A binder for this site had to cover a patch of aromatic and aliphatic side chains while also satisfying the polar groups around it, which included several carboxylates, two glutamines and an arginine. The mostly helical surface belonged to a co-chaperone DjlA N-terminal domain-containing protein from Cytophagaceae. Every structure and binding outcome described here was computed, and none was measured.

Target sequence: MAKENIHRAMGSLAYAIAVADGTIQPKEKEVILQLATKEFQLSDTDSEWINAMFNQLEAQHIGLNEAYEYAMDILEANRHDYDFDDATKKRCLSFMKKIADAFGETDYKEMNVIERFEVDIAKF

Starting minibinder, 74 residues: MSDPQVRIALSDIAFYRYYGESEKYEEALEAGVRELAANSDLTEAEIRRQVEANAQILLEAKARRRRAKGLPPN

Structure prediction before any mutation:
């Protein structure tokens, strides 16, 4: 199902935003999971999966650019799936903006990731 | 394990192949294949085949995007 892969990609993008300015704090991870669950109406199982993805990226010391490209490659692999429609693309962008807003003052590095995604998702 | 949970687990294993971590890929594959086979109707051979297919789809997507940017495929 492309829906699961889209959520996996969003987990990788959330990680990219969180790591943009250094070490990921436990509170940031918790906020990201809460926002993802609400934005994509995730089940408890899907929330655990996003958390596991985040932990996998962190354990492998994946950097911002690698996490971003991984997410975009997942979306590319699913670009023609019926679940990956314009509404879902808008929801993905909304999610990323909410993450940035939730951390208070938006860092320029976080804004650069969001601006990059906005350009790139438009090409899908 | 349900079909969605199986698909997610397959993708988690394929992650290491996408990043070119051959030793970690083999370790994750062996552990994941045994666990998935124990908890689903799929055989170990079927699970291995599906993990490899998932990894290939991701690597092909990577190559397409890199070509569109004028970069080498990997």
């Amino acid at each position: 199902m492309a829906k699961e892969n889209i959520h996996r990609a969003m987990g990788s993008l959330a990680y990219a935003i969180a790591v943009a300015d250094g070490t990921i704090q436990p509170k940031e991870k918790e906020v990201i999971l809460q926002l993802a669950t609400k934005e994509f109406q995730l089940s408890d199982t899907d929330s655990e999966w996003i958390n596991a993805m985040f932990n996998q990226l962190e354990a492998q010391h994946i950097g911002l650019n690698e996490a971003y490209e991984y997410a975009m490659d997942i979306l590319e692999a699913n670009r023609h799936d019926y679940d990956f429609d314009d509404a879902t693309k808008k929801r993905c962008l909304s999610f990323m903006k909410k993450i940035a807003d939730a951390f208070g003052e938006t860092d320029y590095k976080e804004m650069n990731v969001i601006e990059r995604f906005e350009v790139d998702i438009a090409k899908f | 394990m349900s079909d969605p949970q199986v698909r997610i687990a397959l993708s988690d294993i394929a992650f290491y192949r996408y990043y070119g971590e051959s030793e970690k890929y083999e370790e994750a594959l062996e552990a994941g294949v045994r666990e998935l086979a124990a908890n689903s109707d799929l055989t170990e051979a079927e699970i291995r085949r599906q993990v490899e297919a998932n990894a290939q789809i991701l690597l092909e997507a990577k190559a397409r995007r890199r070509r569109a940017k004028g970069l080498p495929p990997n």

The starting design served as the first reference. On binder helix 1, Phe15 lay among target Gln56, Leu57, Gln60, Ile62 and Tyr70, and Asp12 paired with target Arg8. Helix 3 presented Arg64, Arg65 and Lys69 to an acidic stretch formed by target Glu69, Asp73 and Glu76.

The first mutant carried A61Y, enlarging a helix 3 alanine that rested against target Glu76 and Ala77. The predicted verdict for binding was impairment. The tyrosine kept both neighbours and added target Asp73, but binder Asp12 lost its bonds to target Arg8 and Gln56. A bulky ring here may have disturbed the seating of helix 1.

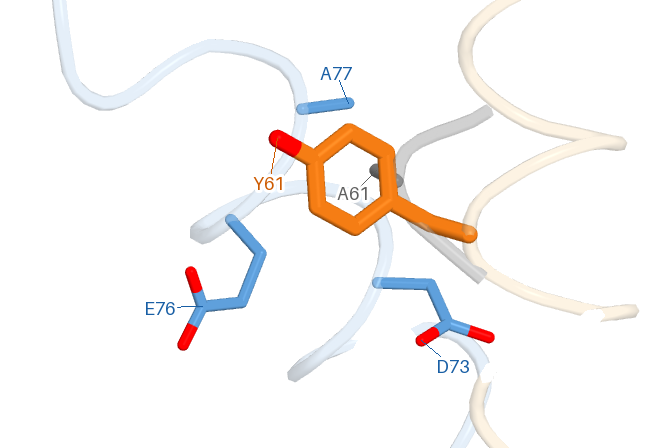
A61Y beside target Asp73, Glu76 and Ala77, with the old side chain in gray, the new one in orange and target residues in blue. Each close-up shows one of several predicted models, with close polar atoms joined by dashes; the text counts only contacts that most of the models share.

S11D, F15Y and Y18R changed helix 1, where Ser11 touched target Arg8, Phe15 occupied the hydrophobic patch, and Tyr18 lay on target Tyr70 and hydrogen-bonded to Asp73. Per the model, the combination probably impaired recognition severely. The binder shifted, with Asp11 forming a salt bridge to target Arg8 while Asp12 lost its own. Tyr15 no longer reached the glutamines, and Arg18 retained only target Tyr70. The cost could not be assigned to one substitution.

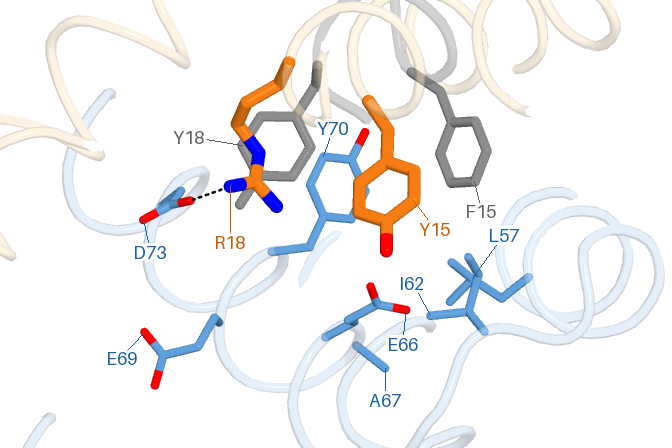
F15Y and Y18R with target Leu57, Ile62, Tyr70 and Asp73.

A61E put a carboxylate in place of the methyl group facing target Glu76 and Ala77. What we saw in the prediction was much looser binding. No reliable bound arrangement emerged. Together with A61Y, this suggested limited room at position 61, with repulsion from the target's acids a likely further penalty for glutamate.

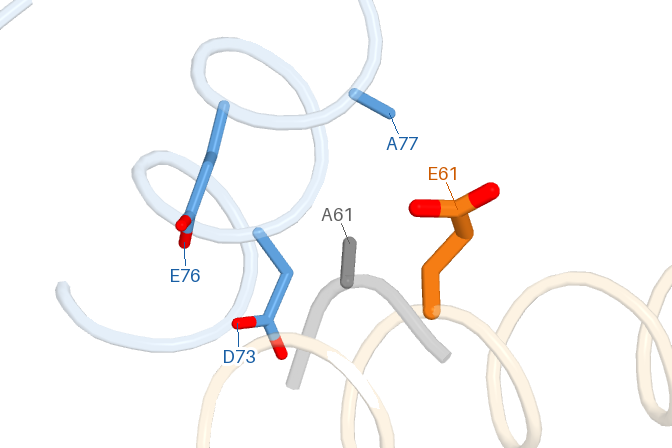
A61E with target Asp73, Glu76 and Ala77.

L58F replaced the helix 3 leucine that contacted target Ile74. The computed verdict was a loss in binding. Phenylalanine still met Ile74, but binder Asp12 again lost its links to target Arg8 and Gln56. The ring found no additional partner and perhaps nudged the rest of the interface out of register.

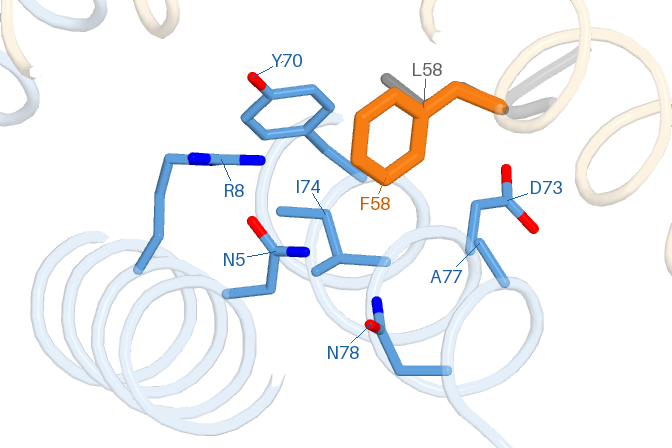
L58F with target Tyr70, Asp73, Ile74 and Ala77.

D12N, F15M and L58Y together altered the binder's partners for target Arg8 and Gln56, the hydrophobic patch and Ile74, respectively. The model indicated that recognition was probably much poorer. Asn12 now hydrogen-bonded to target Asn5 and Asn78, Met15 moved to target Ile74, and Tyr58 only grazed target Asp73. Removing a charge pair and a central ring at once plausibly let helix 1 slide.

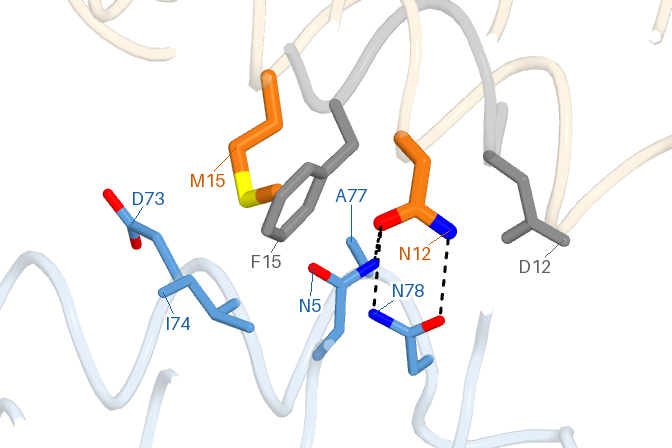
F15M and D12N with target Asn5, Ile74 and Asn78, the reference binder overlaid.

S11Y, Y18K and K69Y replaced the serine beside target Arg8, the tyrosine on target Tyr70 and Asp73, and the lysine paired with target Glu69. With these introduced, predicted binding was far looser. The binder sat differently, and none of the new side chains held a steady contact. Crowding at position 11 was one possible cause, though it was not isolated.

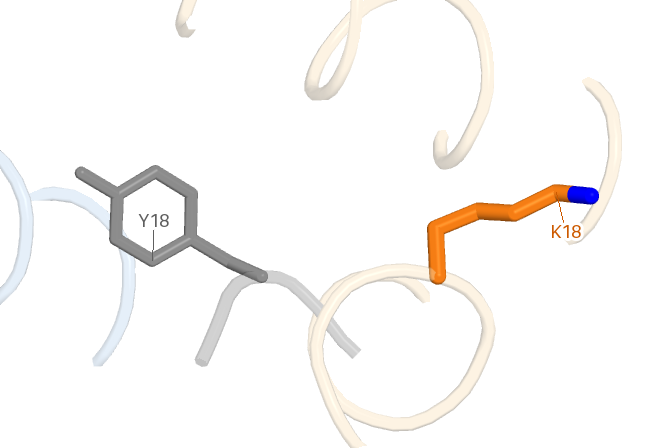
Y18K, with the reference binder overlaid.

The next mutant combined Y18F, K24G and K69A. These removed the hydroxyl bonded to target Asp73, a loop lysine touching target Gln60, and the salt bridge to target Glu69. The modelled verdict for binding was improvement. None of the new residues contacted the target consistently, but binder Arg7 and Ser11 gained contact with target Trp49, and binder Ile8 with target Glu48. The early turns of helix 1 may have settled more closely. This mutant became the reference, carrying all three substitutions forward.

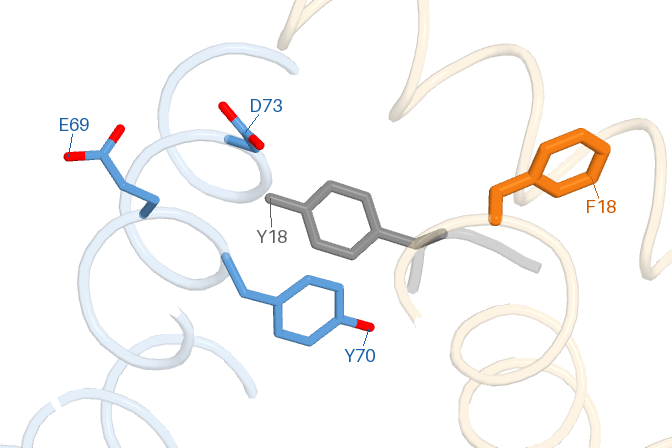
Y18F with target Glu69, Tyr70 and Asp73.

R7Y, I57W and R65Y introduced aromatic rings on both contact helices. Binder Arg7 had paired with target Glu4 and leaned on Trp49, Ile57 had only brushed target Ala77, and Arg65 had bridged target Glu69 and Asp73. Per the model, recognition probably suffered greatly. The binder could not be placed with confidence, perhaps because both helices had given up salt bridges.

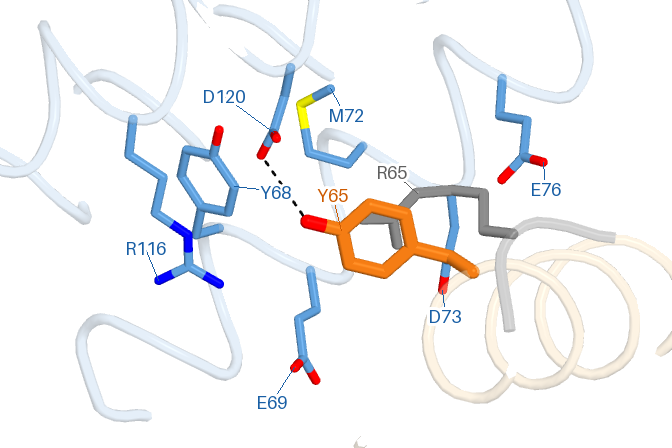
R65Y with target Glu69, Met72, Asp73 and Glu76.

F15Y alone added a hydroxyl to the ring nestled among target Gln56, Leu57, Ile62 and Tyr70. The calculation showed much looser binding. The binder adopted another orientation, with Tyr15 against target Asn65, Glu66 and Glu69. The original patch apparently lacked either the room or the hydrogen-bond partner that a buried hydroxyl needs.

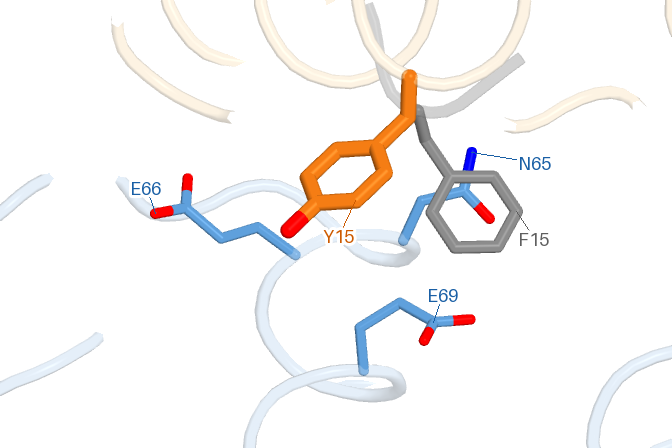
F15Y with target Asn65, Glu66 and Glu69, the reference binder overlaid.

F18Y made the same chemical change a helical turn away, where the phenylalanine had no lasting target contact. The predicted verdict was improved binding. Tyr18 lay against target Tyr70 and Asp73 and hydrogen-bonded to the latter. Here the hydroxyl had an acceptor, which probably held the ring in place, so the earlier triple mutant had likely gained despite Y18F. The new reference retained Tyr18, Gly24 and Ala69.

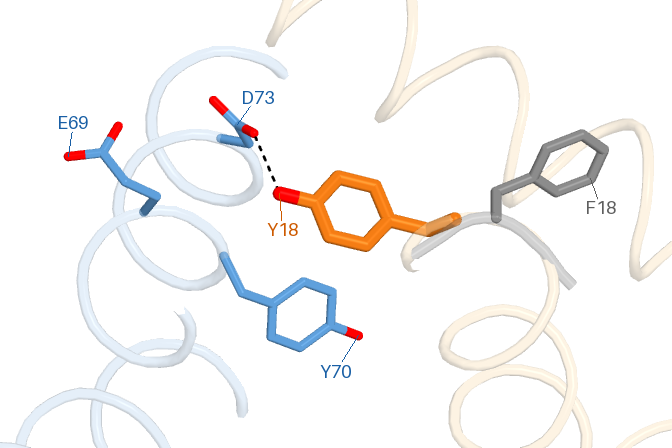
F18Y with target Glu69, Tyr70 and Asp73.

G24K returned lysine to the binder loop, where glycine made no regular contact with the target. According to the model, this probably impaired recognition. Lys24 formed a hydrogen bond to target Gln60, so the contacts did not explain the decline. Glycine may have allowed a loop conformation less accessible to lysine.

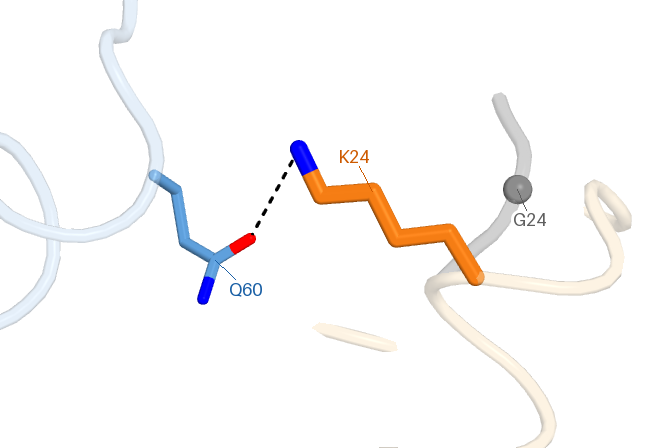
G24K with target Gln60.

Y19M exchanged a helix 1 ring lying on target Ile62 and Glu66 for a flexible thioether. We saw roughly steady binding in the prediction. Met19 kept only Glu66, and binder Tyr25 lost touch with target Gln60. The ring at position 19 seemed dispensable, but the reference stayed unchanged.

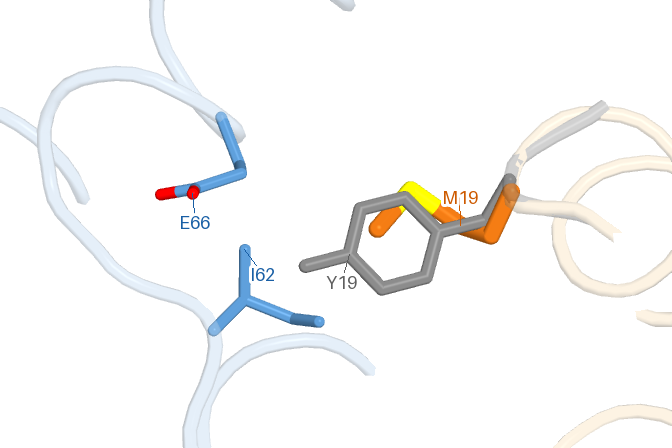
Y19M with target Ile62 and Glu66.

R7K, F15V and R65M changed the arginine paired with target Glu4, the ring in the hydrophobic patch, and the arginine bridging target Glu69 and Asp73. The computed verdict for binding was severe impairment. No dependable complex was obtained. Valine would fill less of the patch and methionine could not form salt bridges, although their separate costs were unknown.

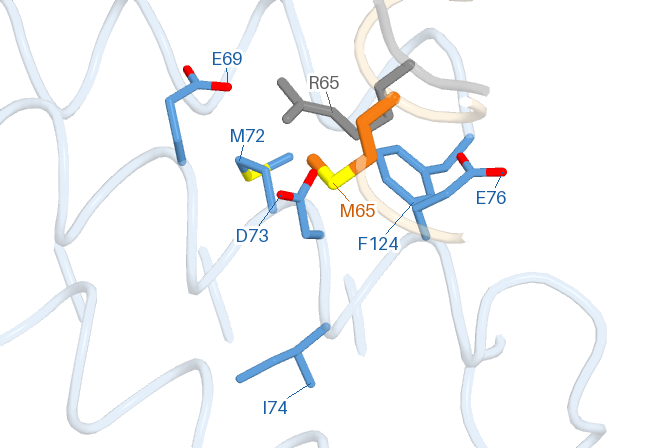
R65M with target Glu69, Met72, Asp73 and Glu76, the mutant superimposed on the reference.

I8N, S11W and R65E replaced the isoleucine on target Glu48 and Trp49, the serine against target Arg8 and Trp49, and the same bridging arginine. Per the model, recognition was probably far weaker. The binder's position was left uncertain. Lost hydrophobic contact, crowding and a negative charge facing the acidic stretch could each have contributed.

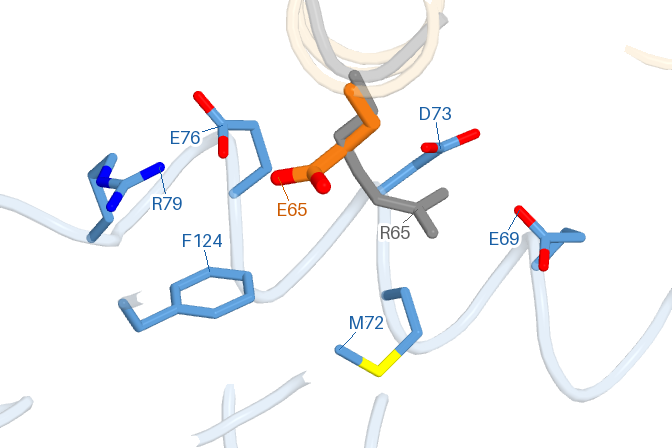
R65E with target Glu69, Asp73 and Glu76, the mutant superimposed on the reference.

I57P altered a helix 3 residue that only skimmed target Ala77. With proline introduced, modelled binding was much looser. The binder docked differently, and Pro57 had no stable target partner. Proline lacks the amide hydrogen used in helical hydrogen bonds, so it probably distorted the helix that presented Leu58, Ala61 and Arg65.

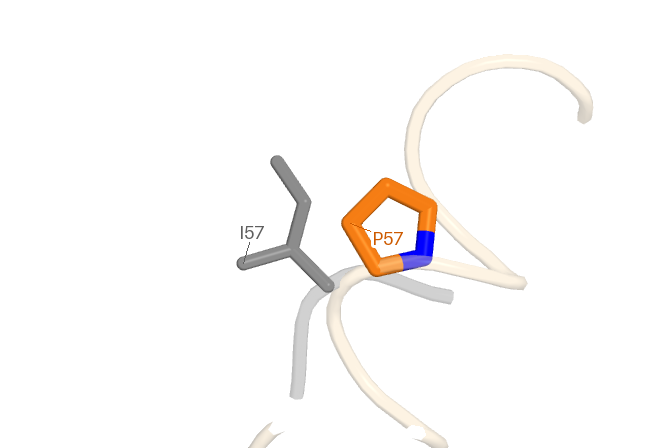
I57P, with the reference binder overlaid.

A69K restored lysine near the end of helix 3, where alanine had no persistent target contact. The predicted verdict for binding was a large impairment. Lys69 regained its salt bridge to target Glu69, and binder Tyr19 reached target Tyr70. However, binder Pro4, Arg7 and Ile8 lost contact with target Thr45, Trp49 and Glu48, respectively. In this background, a gain at one end of the interface seemed to come at the expense of the other.

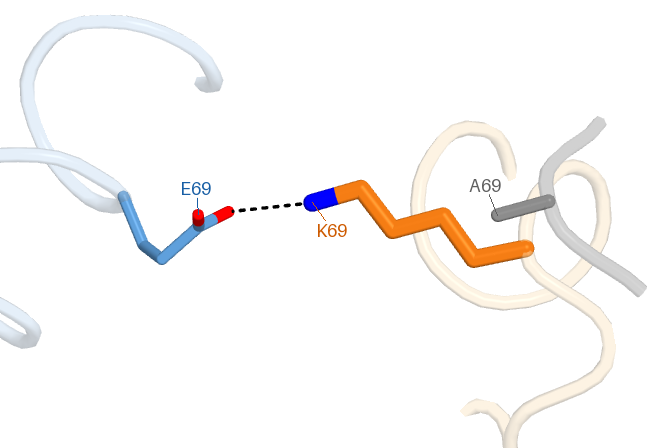
A69K with target Glu69.

P4N, Y19M and A69K were then combined. Binder Pro4 had rested on target Thr45 at the start of helix 1, Tyr19 had touched target Ile62 and Glu66, and Ala69 had no steady partner. Per the model, the set probably enhanced recognition, and it became the reference. Asn4 hydrogen-bonded to the backbone of target Thr45 and to Glu48 and Trp49, while binder Ile8 gained target Ala52. Met19 touched target Glu66, and Lys69 paired with target Glu69. Since Y19M alone had been neutral and A69K alone harmful, Asn4 was the likeliest source of the gain, perhaps by securing the end that had loosened with A69K. It was never tested by itself.

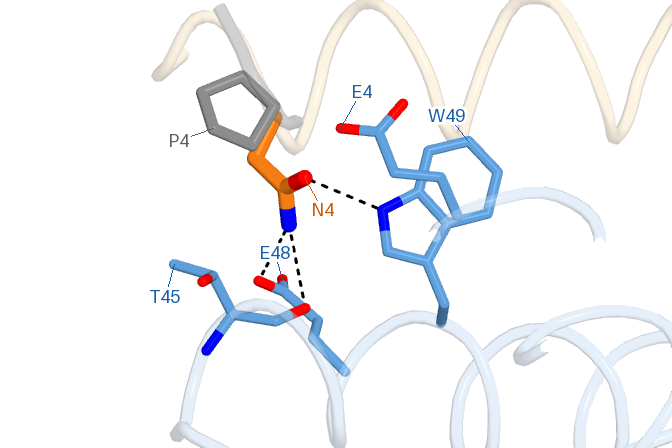
P4N with target Glu4, Thr45, Glu48 and Trp49.

D12A, F15Y and L58E changed the aspartate bonded to target Arg8 and Gln56, the central phenylalanine, and the leucine now lying on target Tyr70 and Ile74. The prediction showed far looser binding. No convincing placement was found. F15Y had already been costly alone, and deleting a salt bridge while setting a charge against a nonpolar surface probably added to the burden.

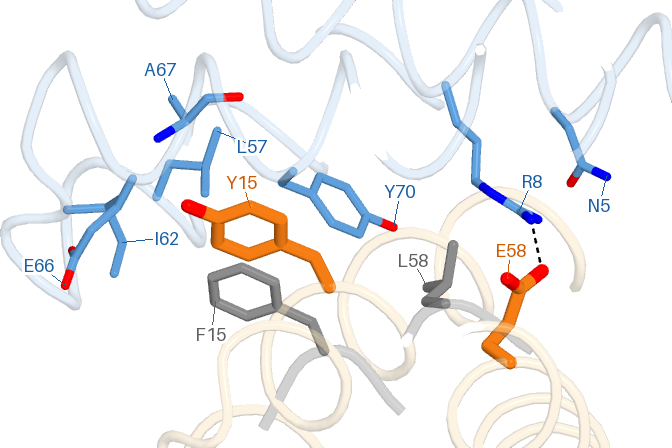
F15Y and L58E with target Arg8, Leu57, Ile62 and Tyr70.

F15Y was also combined with Y25M and A61K. Besides the ring in the hydrophobic patch, these replaced a helix 2 tyrosine on target Gln60 and Ile62 and the alanine against target Asp73, Glu76 and Ala77. The modelled verdict for binding was severe impairment. The complex had no well-defined geometry. This fitted the earlier penalties for a hydroxyl at position 15 and bulk at position 61, but left the effect of Y25M unresolved.

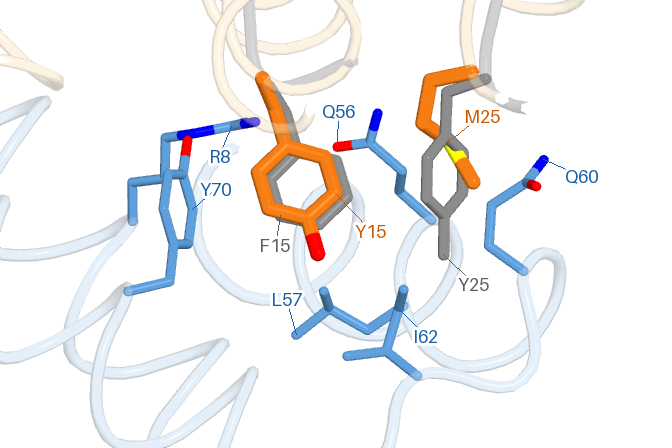
F15Y and Y25M with target Gln56, Leu57, Gln60, Ile62 and Tyr70, the mutant superimposed on the reference.

The best design overall was the reference established by P4N, Y19M and A69K. It differed from the start by P4N, Y19M and K24G, ranked far above it in predicted binding, and had a confidently modelled interface.

Final sequence: MSDNQVRIALSDIAFYRYMGESEGYEEALEAGVRELAANSDLTEAEIRRQVEANAQILLEAKARRRRAKGLPPN

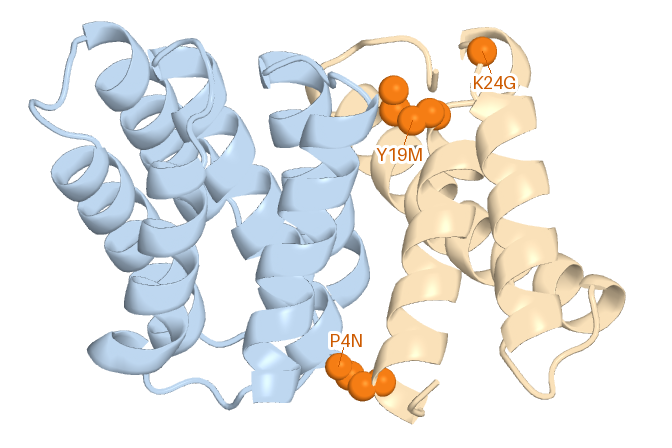
The whole final complex, with the target in pale blue, the binder in pale orange and side chains that differ from the start as orange spheres.

The predictions favored a binder with phenylalanine at position 15, against target Leu57, Ile62 and Tyr70, and tyrosine at 18, whose hydroxyl could reach target Asp73. In the best design, helix 1 was also held by hydrogen-bonding Asn4 and nonpolar Ile8 near target Trp49, a small Ser11, and salt bridges from Arg7 and Asp12 to target Glu4 and Arg8. On helix 3, the preferred pattern was leucine at 58, alanine at 61, and arginines at 64 and 65 facing the acidic stretch, although the support for these arginines came only from contacts and, for Arg65, combined substitutions. Glycine suited loop position 24, and position 19 accepted tyrosine or methionine.

The predictions disfavored a hydroxyl at binder position 15, larger side chains at 58 or 61, and proline within helix 3. An extra polar contact was not enough in itself, and restoring Lys69 was favored only in a mutant that also kept the start of helix 1 against the target.